# Side-chain swaps in a minibinder against MraZ

The target is the bacterial protein MraZ: MSVRGRYQGDGIGLVDDKGRVAIPSALRTTLSANAPKANGKDGGTIIIGAHQKNRCLVAYDPGYVDILAERLDRRESENTSENGEYDYNIKRAAASGEAVPFDGSGRFIMPAFPRFYAGIKGHAFFYGVLDYIEIWDPATLIATDGMPPVVKEMARFYMAEKGVQL

The starting design is a 65-residue minibinder: QSPNVSPAQTADFKRRKKALFDRMMDLDDQMSKADGGEKARLLAQYNATKQQFFDLVAAYERAAQ

Folding the sequences together gives this model.
């Protein structure tokens, strides 16, 4: 019944050597709006998994899980490879999603495998892409072919504010 | 705040949720200093504590309906 909030907003989180990082406030607000029983001012749950194509993470509220499953079901039923073969990979990366608790300041422990997969070290660029959140190592984002120039410039700008020239 | 739970129940929920989160942070810190069997035991406790966090949230959601 409720209309889902769109994930809009961005920010750089500082990632400590144990993988601790905070979700930017604008994205936390949408996490709460989309799963109000699970998430609130005192923290909640974020689902974090590997992106299907890129070396980045996909993150979303627990209420998105069924929506994502339905979208992937549709892609499977409609998808035809150039060879006419069924693409068994459509759901495989999405199955990596893991529920992760966060506190009232948005702080969570980014799991080790996601950090390794995305190459995240001292900085995580959080970027709302309407239906979900992407989490990137800033250098990896800039090096990604096909990334819109404005997104690369955002990553450079925010990292320059942190004293880091990319 | 849900109309089906009291302010005291909500405060208790928030306190217990924070305690479980803080324990997860502590267990994670201990794992970074451990290896072998000790790290495996800490990982089991971490995963159990994380499950308790999710179970607490689910129980509160049911009570608030």
């Amino acid at each position: 019944m409720s209309v889902r909030g769109r994930y809009q907003g961005d920010g750089i989180g500082l990632v400590d050597d144990k993988g601790r990082v905070a979700i930017p406030s604008a994205l936390r607000t949408t996490l709460s709006a989309n799963a109000p029983k699970a998430n609130g001012k005192d923290g909640g749950t974020i689902i974090i998994g590997a992106h299907q194509k890129n070396r980045c993470l996909v993150a979303y509220d627990p209420g998105y899980v069924d929506i994502l499953a339905e979208r992937l079901d549709r892609r499977e039923s409609e998808n035809t490879s150039e060879n006419g073969e069924y693409d068994y990979n459509i759901k495989r990366a999405a199955a990596s999603g893991e529920a992760v608790p966060f506190d009232g300041s948005g702080r969570f422990i980014m799991p080790a495998f996601p950090r390794f997969y995305a190459g995240i070290k001292g900085h995580a660029f959080f970027y709302g892409v309407l239906d979900y959140i992407e989490i990137w190592d800033p250098a990896t984002l800039i090096a990604t072919d096909g990334m819109p120039p404005v997104v690369k410039e955002m990553a450079r700008f925010y990292m320059a504010e942190k004293g880091v020239q990319l | 705040q849900s109309p089906n739970v009291s302010p005291a129940q909500t405060a208790d929920f928030k306190r217990r949720k924070k305690a479980l989160f803080d324990r997860m942070m502590d267990l994670d810190d201990q794992m970074s200093k451990a290896d072998g069997g000790e790290k495996a035991r800490l990982l089991a406790q971490y995963n159990a504590t994380k499950q308790q966090f999710f179970d607490l949230v689910a129980a509160y959601e049911r009570a608030a309906q």

The site combines target strand residues, including Arg20, Ala99 to Asp103 and Arg107 to Ile109, with the loop residues Lys18, Lys37, Ala38, Asp42 and Gly43. The binder lays two helices across it. Every structure and binding outcome here is computed, and nothing has been measured.

Each candidate makes its swaps in the working design, the best binder so far, which is initially the starting sequence.

## Lys17Leu

Problem: What would you expect if Lys17Leu were applied to the binder's first helix?

Solution: Expect much weaker binding. Binder Lys17 forms a salt bridge with target Asp42 and a hydrogen bond to the backbone of target Gly43. Leucine's side chain can make neither, which may be why the candidate cannot be placed reliably on the target.

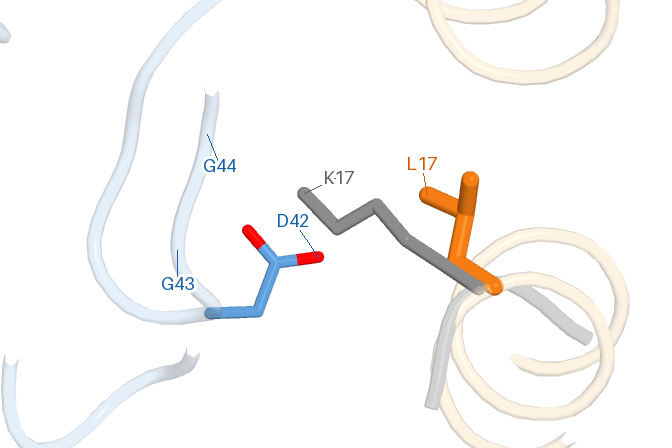
Lys17Leu overlaid on the working design's pose, with the old side chain gray, the new one orange, and target Asp42, Gly43 and Gly44 blue. Here and below, any dashes link polar atoms that lie close in one sampled model; the text goes by what most predictions agree on, which may be fewer bonds.

## Phe13Arg

Problem: Up, down or flat: how does Phe13Arg affect predicted binding?

Solution: Down. Neither phenylalanine nor arginine keeps a lasting contact with the target from this first-helix position, so the contacts do not explain the loss.

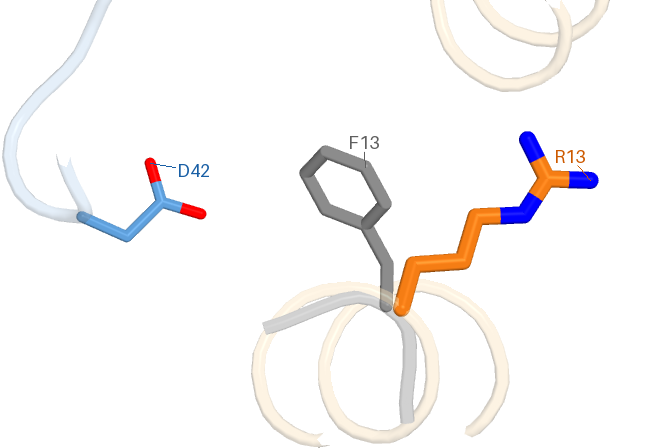
Phe13Arg with target Asp42.

## Asp29Glu

Problem: Is the Asp29Glu candidate expected to bind less well than the working design?

Solution: Yes, weaker binding is predicted. Asp29, on the binder's first helix, makes a salt bridge with target Lys18, while glutamate only grazes target Lys18 and Arg20. The charge is unchanged, so the extra methylene probably puts the carboxylate out of position.

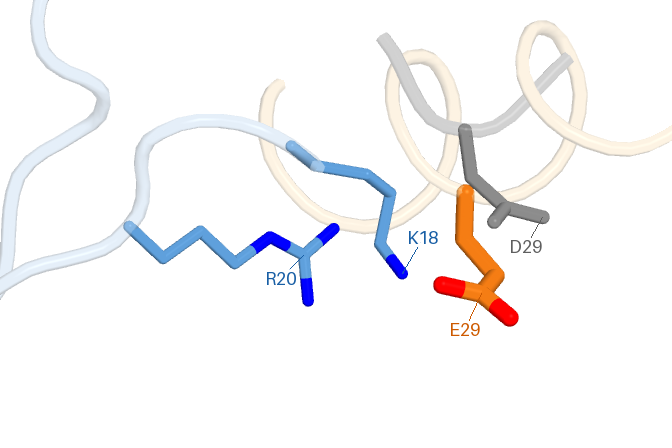
Asp29Glu with target Lys18 and Arg20.

## Phe21Met/Phe54Tyr

Problem: Would Phe21Met/Phe54Tyr tighten or loosen the modelled grip on the target?

Solution: Loosen it greatly, by prediction. The two rings approach target Pro101 from different binder helices, with Phe21 also meeting target Phe102 and Asp103, and Phe54 meeting target Ala99. With one ring replaced by a flexible chain and the other given a hydroxyl, no dependable complex emerges. This pair alone cannot show which swap is responsible.

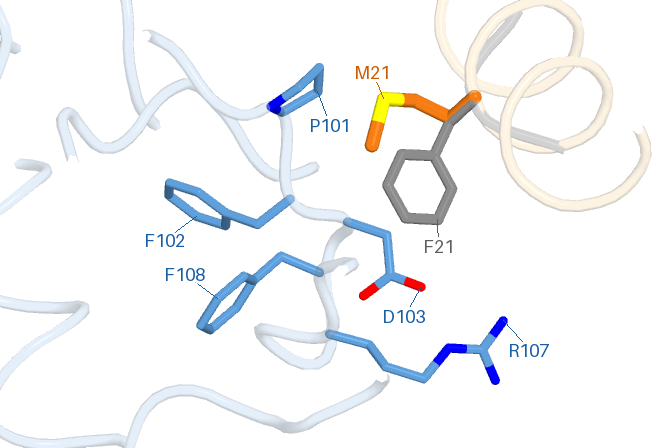
Phe21Met overlaid on the working design's pose, with target Pro101, Phe102 and Asp103.

## Asp28His

Problem: Is Asp28His predicted to make the binder stickier toward the target?

Solution: Yes, likely stickier in the model. Asp28, on the binder's first helix, pairs its charge with target Arg20 and rests against target Ile109. Histidine trades the salt bridge for a hydrogen bond to Arg20, keeps Ile109 and adds packing against target Lys18. Its ring seems to suit a spot that offers both polar partners and nonpolar surface. Asp28His enters the working design.

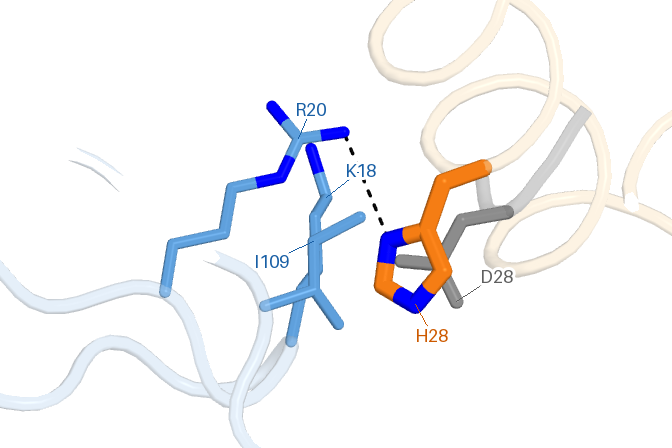
Asp28His with target Lys18, Arg20 and Ile109.

## Phe54Tyr

Problem: What would you expect from Phe54Tyr on its own?

Solution: Expect far weaker binding. Phe54, on the binder's second helix, lies against target Ala99, Val100 and Pro101, whereas the tyrosine version has no trustworthy placement. A hydroxyl is probably costly to bury against this nonpolar stretch. This swap could by itself account for the earlier loss with Phe21Met/Phe54Tyr.

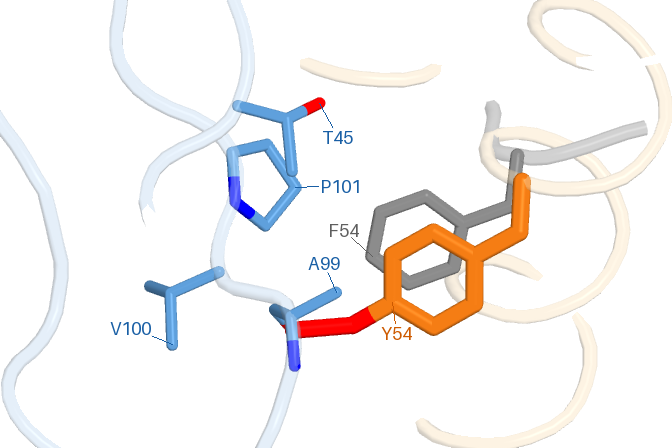
Phe54Tyr with target Thr45, Ala99, Val100 and Pro101.

## Phe53Leu/Gln65Lys

Problem: Up, down or flat: where does Phe53Leu/Gln65Lys send predicted binding?

Solution: Down. On the binder's second helix, Leu53 still meets target Pro101 as phenylalanine does. At the binder's end, Lys65 brushes target Lys37 as glutamine does. The unchanged partners leave the cause open: a smaller packing surface or the meeting of two positive charges could each contribute.

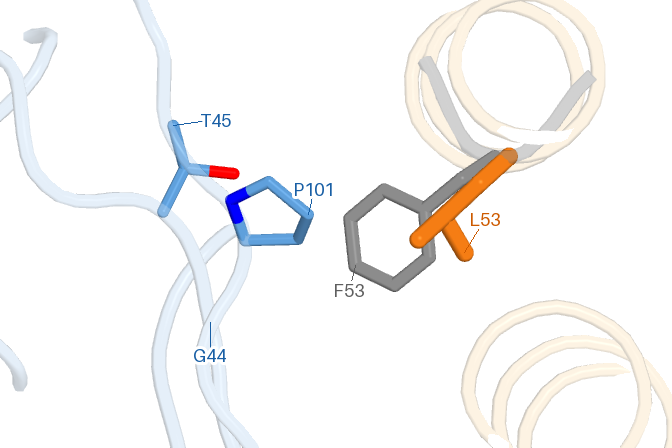
Phe53Leu with target Gly44, Thr45 and Pro101.

## Phe21Gly

Problem: Is the Phe21Gly candidate predicted to bind less well than the working design?

Solution: Yes, much weaker binding is expected. Glycine removes the entire side chain that covers target Pro101, Phe102 and Asp103, and the binder's position becomes uncertain. Glycine also favors helices poorly, so lost packing and a less stable first helix may both matter.

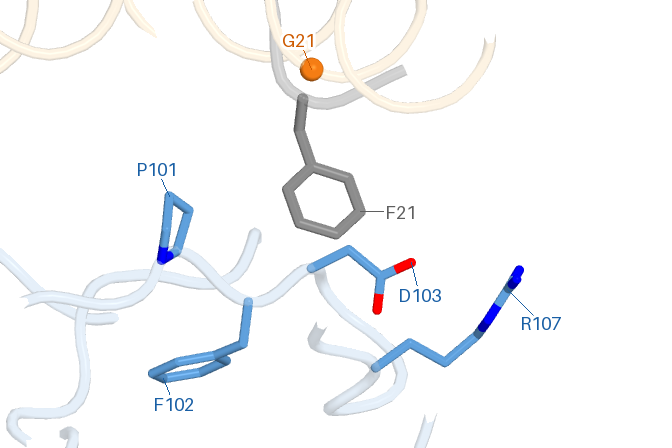
Phe21Gly overlaid on the working design's pose, with target Pro101, Phe102, Asp103 and Arg107.

## Lys17Ser/His28Tyr

Problem: Would Lys17Ser/His28Tyr tighten or loosen the modelled grip?

Solution: Loosen it sharply. No reliable complex is predicted. Serine lacks the charge and reach that binder Lys17 uses to engage target Asp42 and Gly43. Tyrosine puts a larger ring where binder His28 fits among target Lys18, Arg20 and Ile109. Either change could do harm, and their effects cannot be separated here.

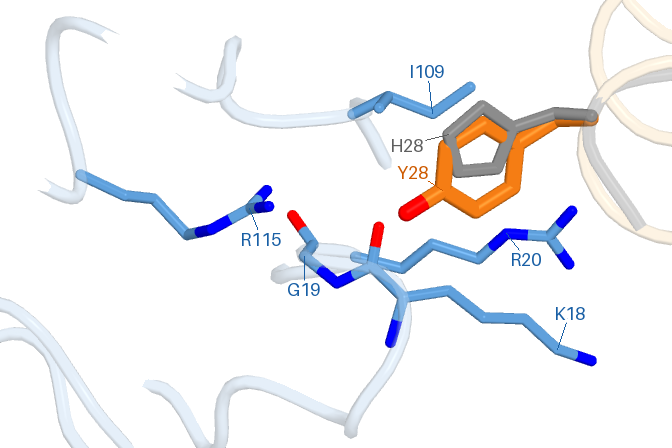
His28Tyr overlaid on the working design's pose, with target Lys18, Arg20 and Ile109.

## Phe21Tyr

Problem: Is Phe21Tyr expected to make the binder stickier?

Solution: No, it is predicted to be far less sticky. Tyrosine keeps the aromatic ring, yet the candidate finds no convincing fit. The space beside target Pro101, Phe102 and Asp103 may lack either the room or a well-placed partner for the added hydroxyl.

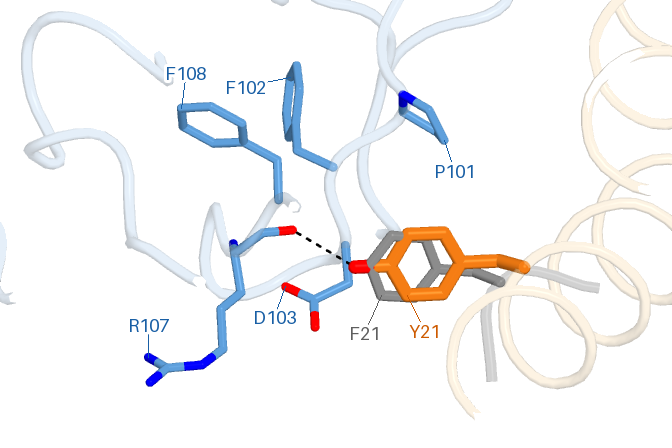
Phe21Tyr with target Pro101, Phe102, Asp103, Arg107 and Phe108.

## Phe53Glu

Problem: What would you expect if the binder carried Phe53Glu?

Solution: Expect much weaker binding. Binder Phe53 presses against target Pro101, and with glutamate there the complex cannot be modelled with confidence. Proline's ring makes a good partner for an aromatic face, but probably offers nothing to repay a carboxylate for the water it must shed.

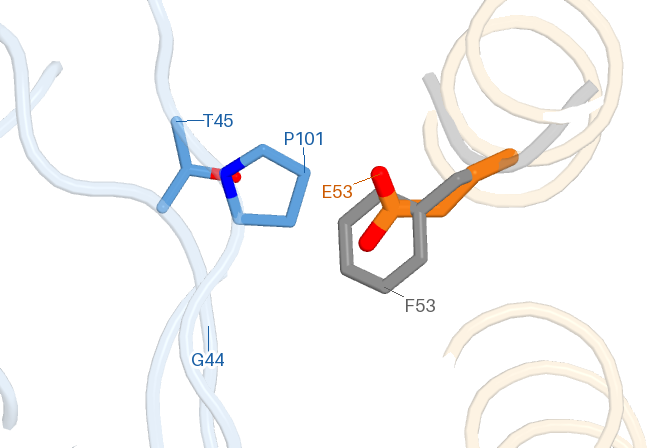
Phe53Glu overlaid on the working design's pose, with target Gly44, Thr45 and Pro101.

## Lys17Leu with His28 in place

Problem: Up, down or flat: how does Lys17Leu affect predicted binding now that the binder carries His28?

Solution: Down, by a wide margin. The salt bridge to target Asp42 and the hydrogen bond to the target's Gly43 backbone both disappear, and leucine makes no lasting contact in their place. The same outcome in two backgrounds suggests that this loop needs lysine's charged tip.

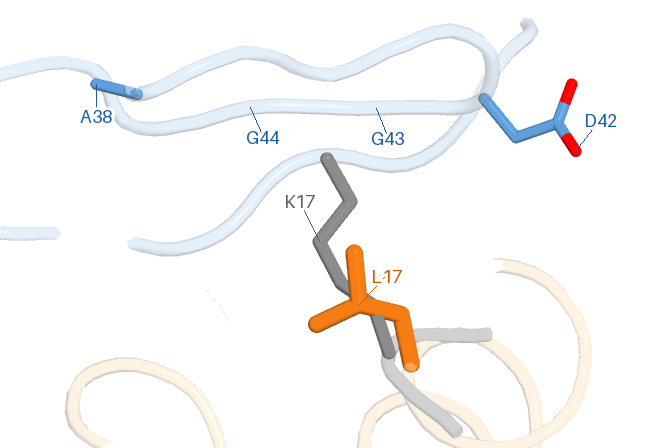
Lys17Leu with target Ala38, Asp42, Gly43 and Gly44.

## Met25Pro

Problem: Would the Met25Pro candidate be expected to bind less well than the working design?

Solution: Yes, far weaker binding is predicted. Binder Met25 lies against target Arg20 and Ile109 and has a backbone hydrogen bond with Arg20. The proline version has no settled position on the target. Proline lacks an amide hydrogen and tends to kink helices, so it probably disturbs neighboring first-helix contacts as well as losing methionine's reach.

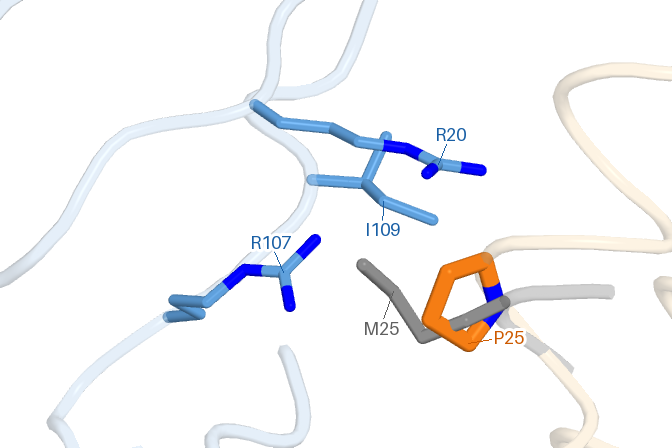
Met25Pro overlaid on the working design's pose, with target Arg20, Arg107 and Ile109.

## Glu61Asp

Problem: Would Glu61Asp tighten or loosen the computed grip on the target?

Solution: Loosen it, according to the prediction. Glu61, late in the binder's second helix, leans on target Lys37, while aspartate only skims target Pro36 and Ala38. The shorter side chain apparently cannot reach the lysine. Binder Tyr60 gains a contact with target Ala38, but that does not make up the difference.

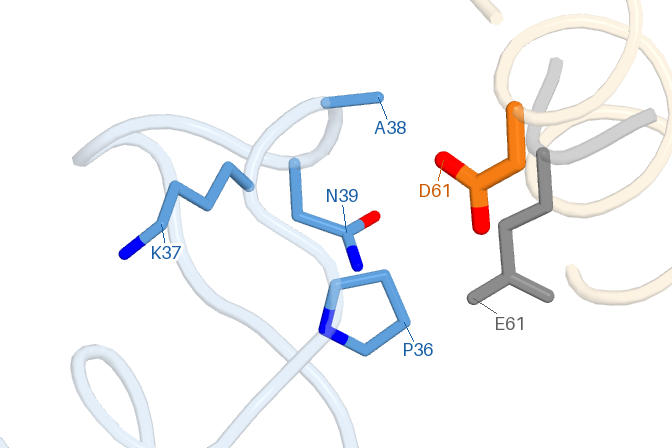
Glu61Asp with target Pro36, Lys37, Ala38 and Asn39.

## Glu61Met

Problem: Is Glu61Met predicted to make the binder stickier?

Solution: No, likely less sticky in the model. Methionine keeps the contact with target Lys37 and adds target Ala38, so packing alone does not explain the drop. Taken with the aspartate result, this suggests that binder position 61 benefits from length and negative charge together.

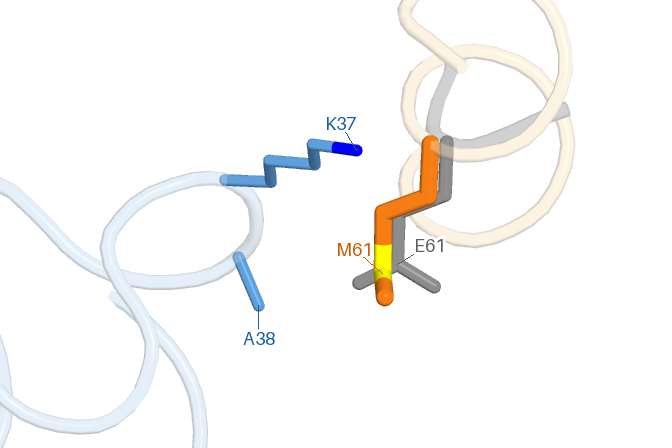
Glu61Met with target Lys37 and Ala38.

## Phe53Trp/Gln65Ala

Problem: What would you expect if Phe53Trp/Gln65Ala were applied to the binder?

Solution: Expect stronger binding. Binder Trp53 keeps target Pro101 and extends to target Gly44, while binder Phe54 picks up target Thr45. Binder Ala65 gives up glutamine's faint touch on target Lys37. The broader ring is a plausible source of the gain, although neither swap is tried alone. Both join the working design.

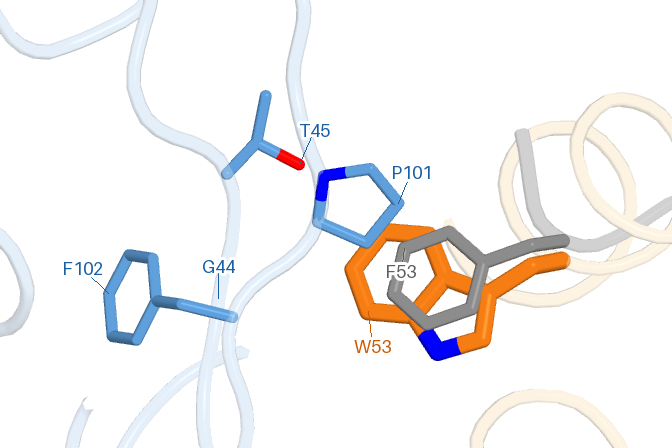
Phe53Trp with target Gly44, Thr45, Pro101 and Phe102.

## Met25Trp

Problem: Up, down or flat: what does Met25Trp do to predicted binding?

Solution: Up. Tryptophan preserves the backbone hydrogen bond with target Arg20 and the packing against Arg20 and Ile109, then spreads onto target Arg107 and Phe108. An indole can lie against both arginines and nonpolar groups, which probably suits this mixed surface.

Elsewhere, binder Lys17 gains a hydrogen bond to the target's Ala38 backbone, and binder Asp29 gains a salt bridge with target Arg20. The contact with target Thr45 passes from binder Phe54 to Trp53. Met25Trp is carried forward.

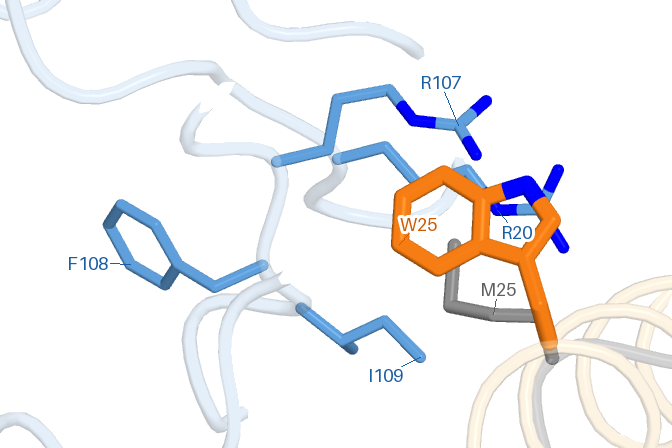
Met25Trp with target Arg20, Arg107, Phe108 and Ile109.

## Ala64Trp

Problem: Is the Ala64Trp candidate expected to bind less well than the working design?

Solution: No, comparable binding is predicted. Ala64, at the end of the binder's second helix, scarcely reaches target Lys37. Tryptophan rests against that lysine, and binder Phe13 gains a contact with target Ala38. Extra packing on this loop seems to add little, and the working design keeps alanine.

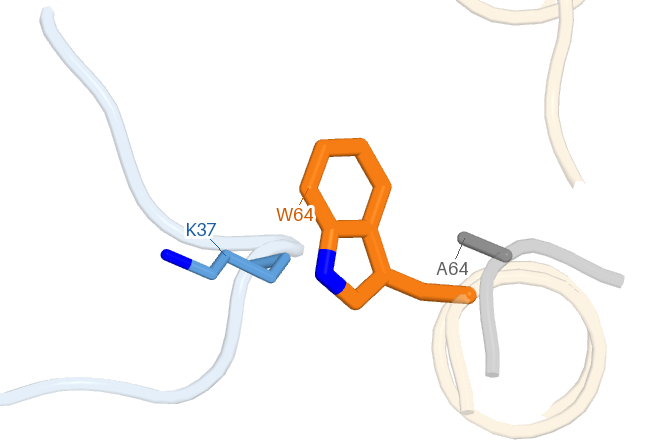
Ala64Trp with target Lys37.

## Phe21Glu/Ala64Glu

Problem: Would Phe21Glu/Ala64Glu tighten or loosen the predicted grip?

Solution: Loosen it greatly. The candidate has no reliable bound arrangement. One glutamate replaces the ring covering target Pro101, Phe102 and Asp103, and the other replaces an alanine that only brushes target Lys37. The earlier single swaps at binder position 21 make the lost ring the likelier cause, though this pair does not isolate it.

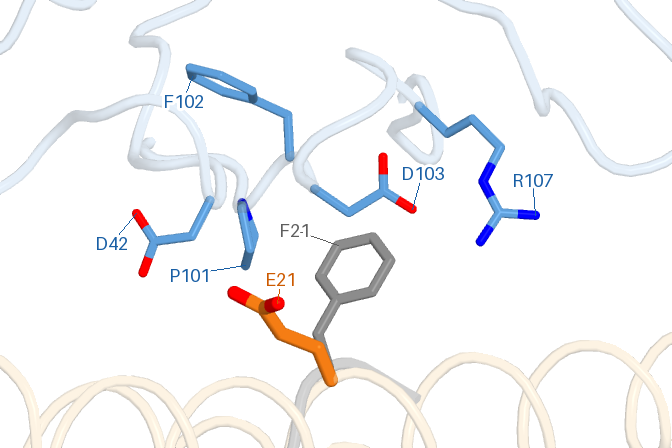
Phe21Glu overlaid on the working design's pose, with target Asp42, Pro101, Phe102 and Asp103.

## The final design

The best design carries Met25Trp/Asp28His/Phe53Trp/Gln65Ala. Its interface is modelled with confidence, and it is predicted to bind far better than the starting design.

Its sequence is: QSPNVSPAQTADFKRRKKALFDRMWDLHDQMSKADGGEKARLLAQYNATKQQWFDLVAAYERAAA

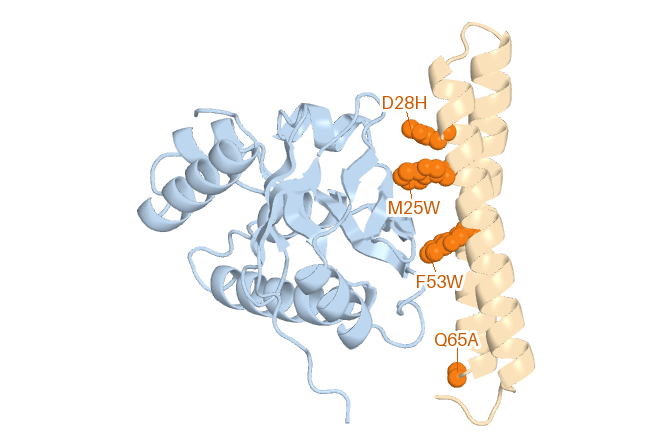
The whole final complex, with the target pale blue, the binder pale orange and the side chains that differ from the start as orange spheres.

## What MraZ wants from a binder

The predictions favor an aromatic cluster around target Pro101, built from binder Phe21, Trp53 and Phe54. Positions 21 and 54 do best as phenylalanine, and even an added hydroxyl brings a large predicted loss. Position 53 accommodates tryptophan, though its gain is seen only alongside Gln65Ala.

Near target Arg20 and Ile109, the predictions favor rings that widen the contact, with tryptophan at binder position 25 and histidine at 28. They also prefer charged side chains of suitable length facing the loops: binder Lys17 for target Asp42 and the nearby backbone, binder Asp29 for target Lys18 and neighboring Arg20, and binder Glu61 beside target Lys37 and Ala38.

The modelled outcomes argue against putting a charge or a gap in the aromatic cluster, placing proline at binder position 25, or exchanging Lys17 for a nonpolar residue. They also favor keeping binder Phe13 over arginine despite its lack of a lasting target contact, and they show no clear reward for extra bulk at binder position 64.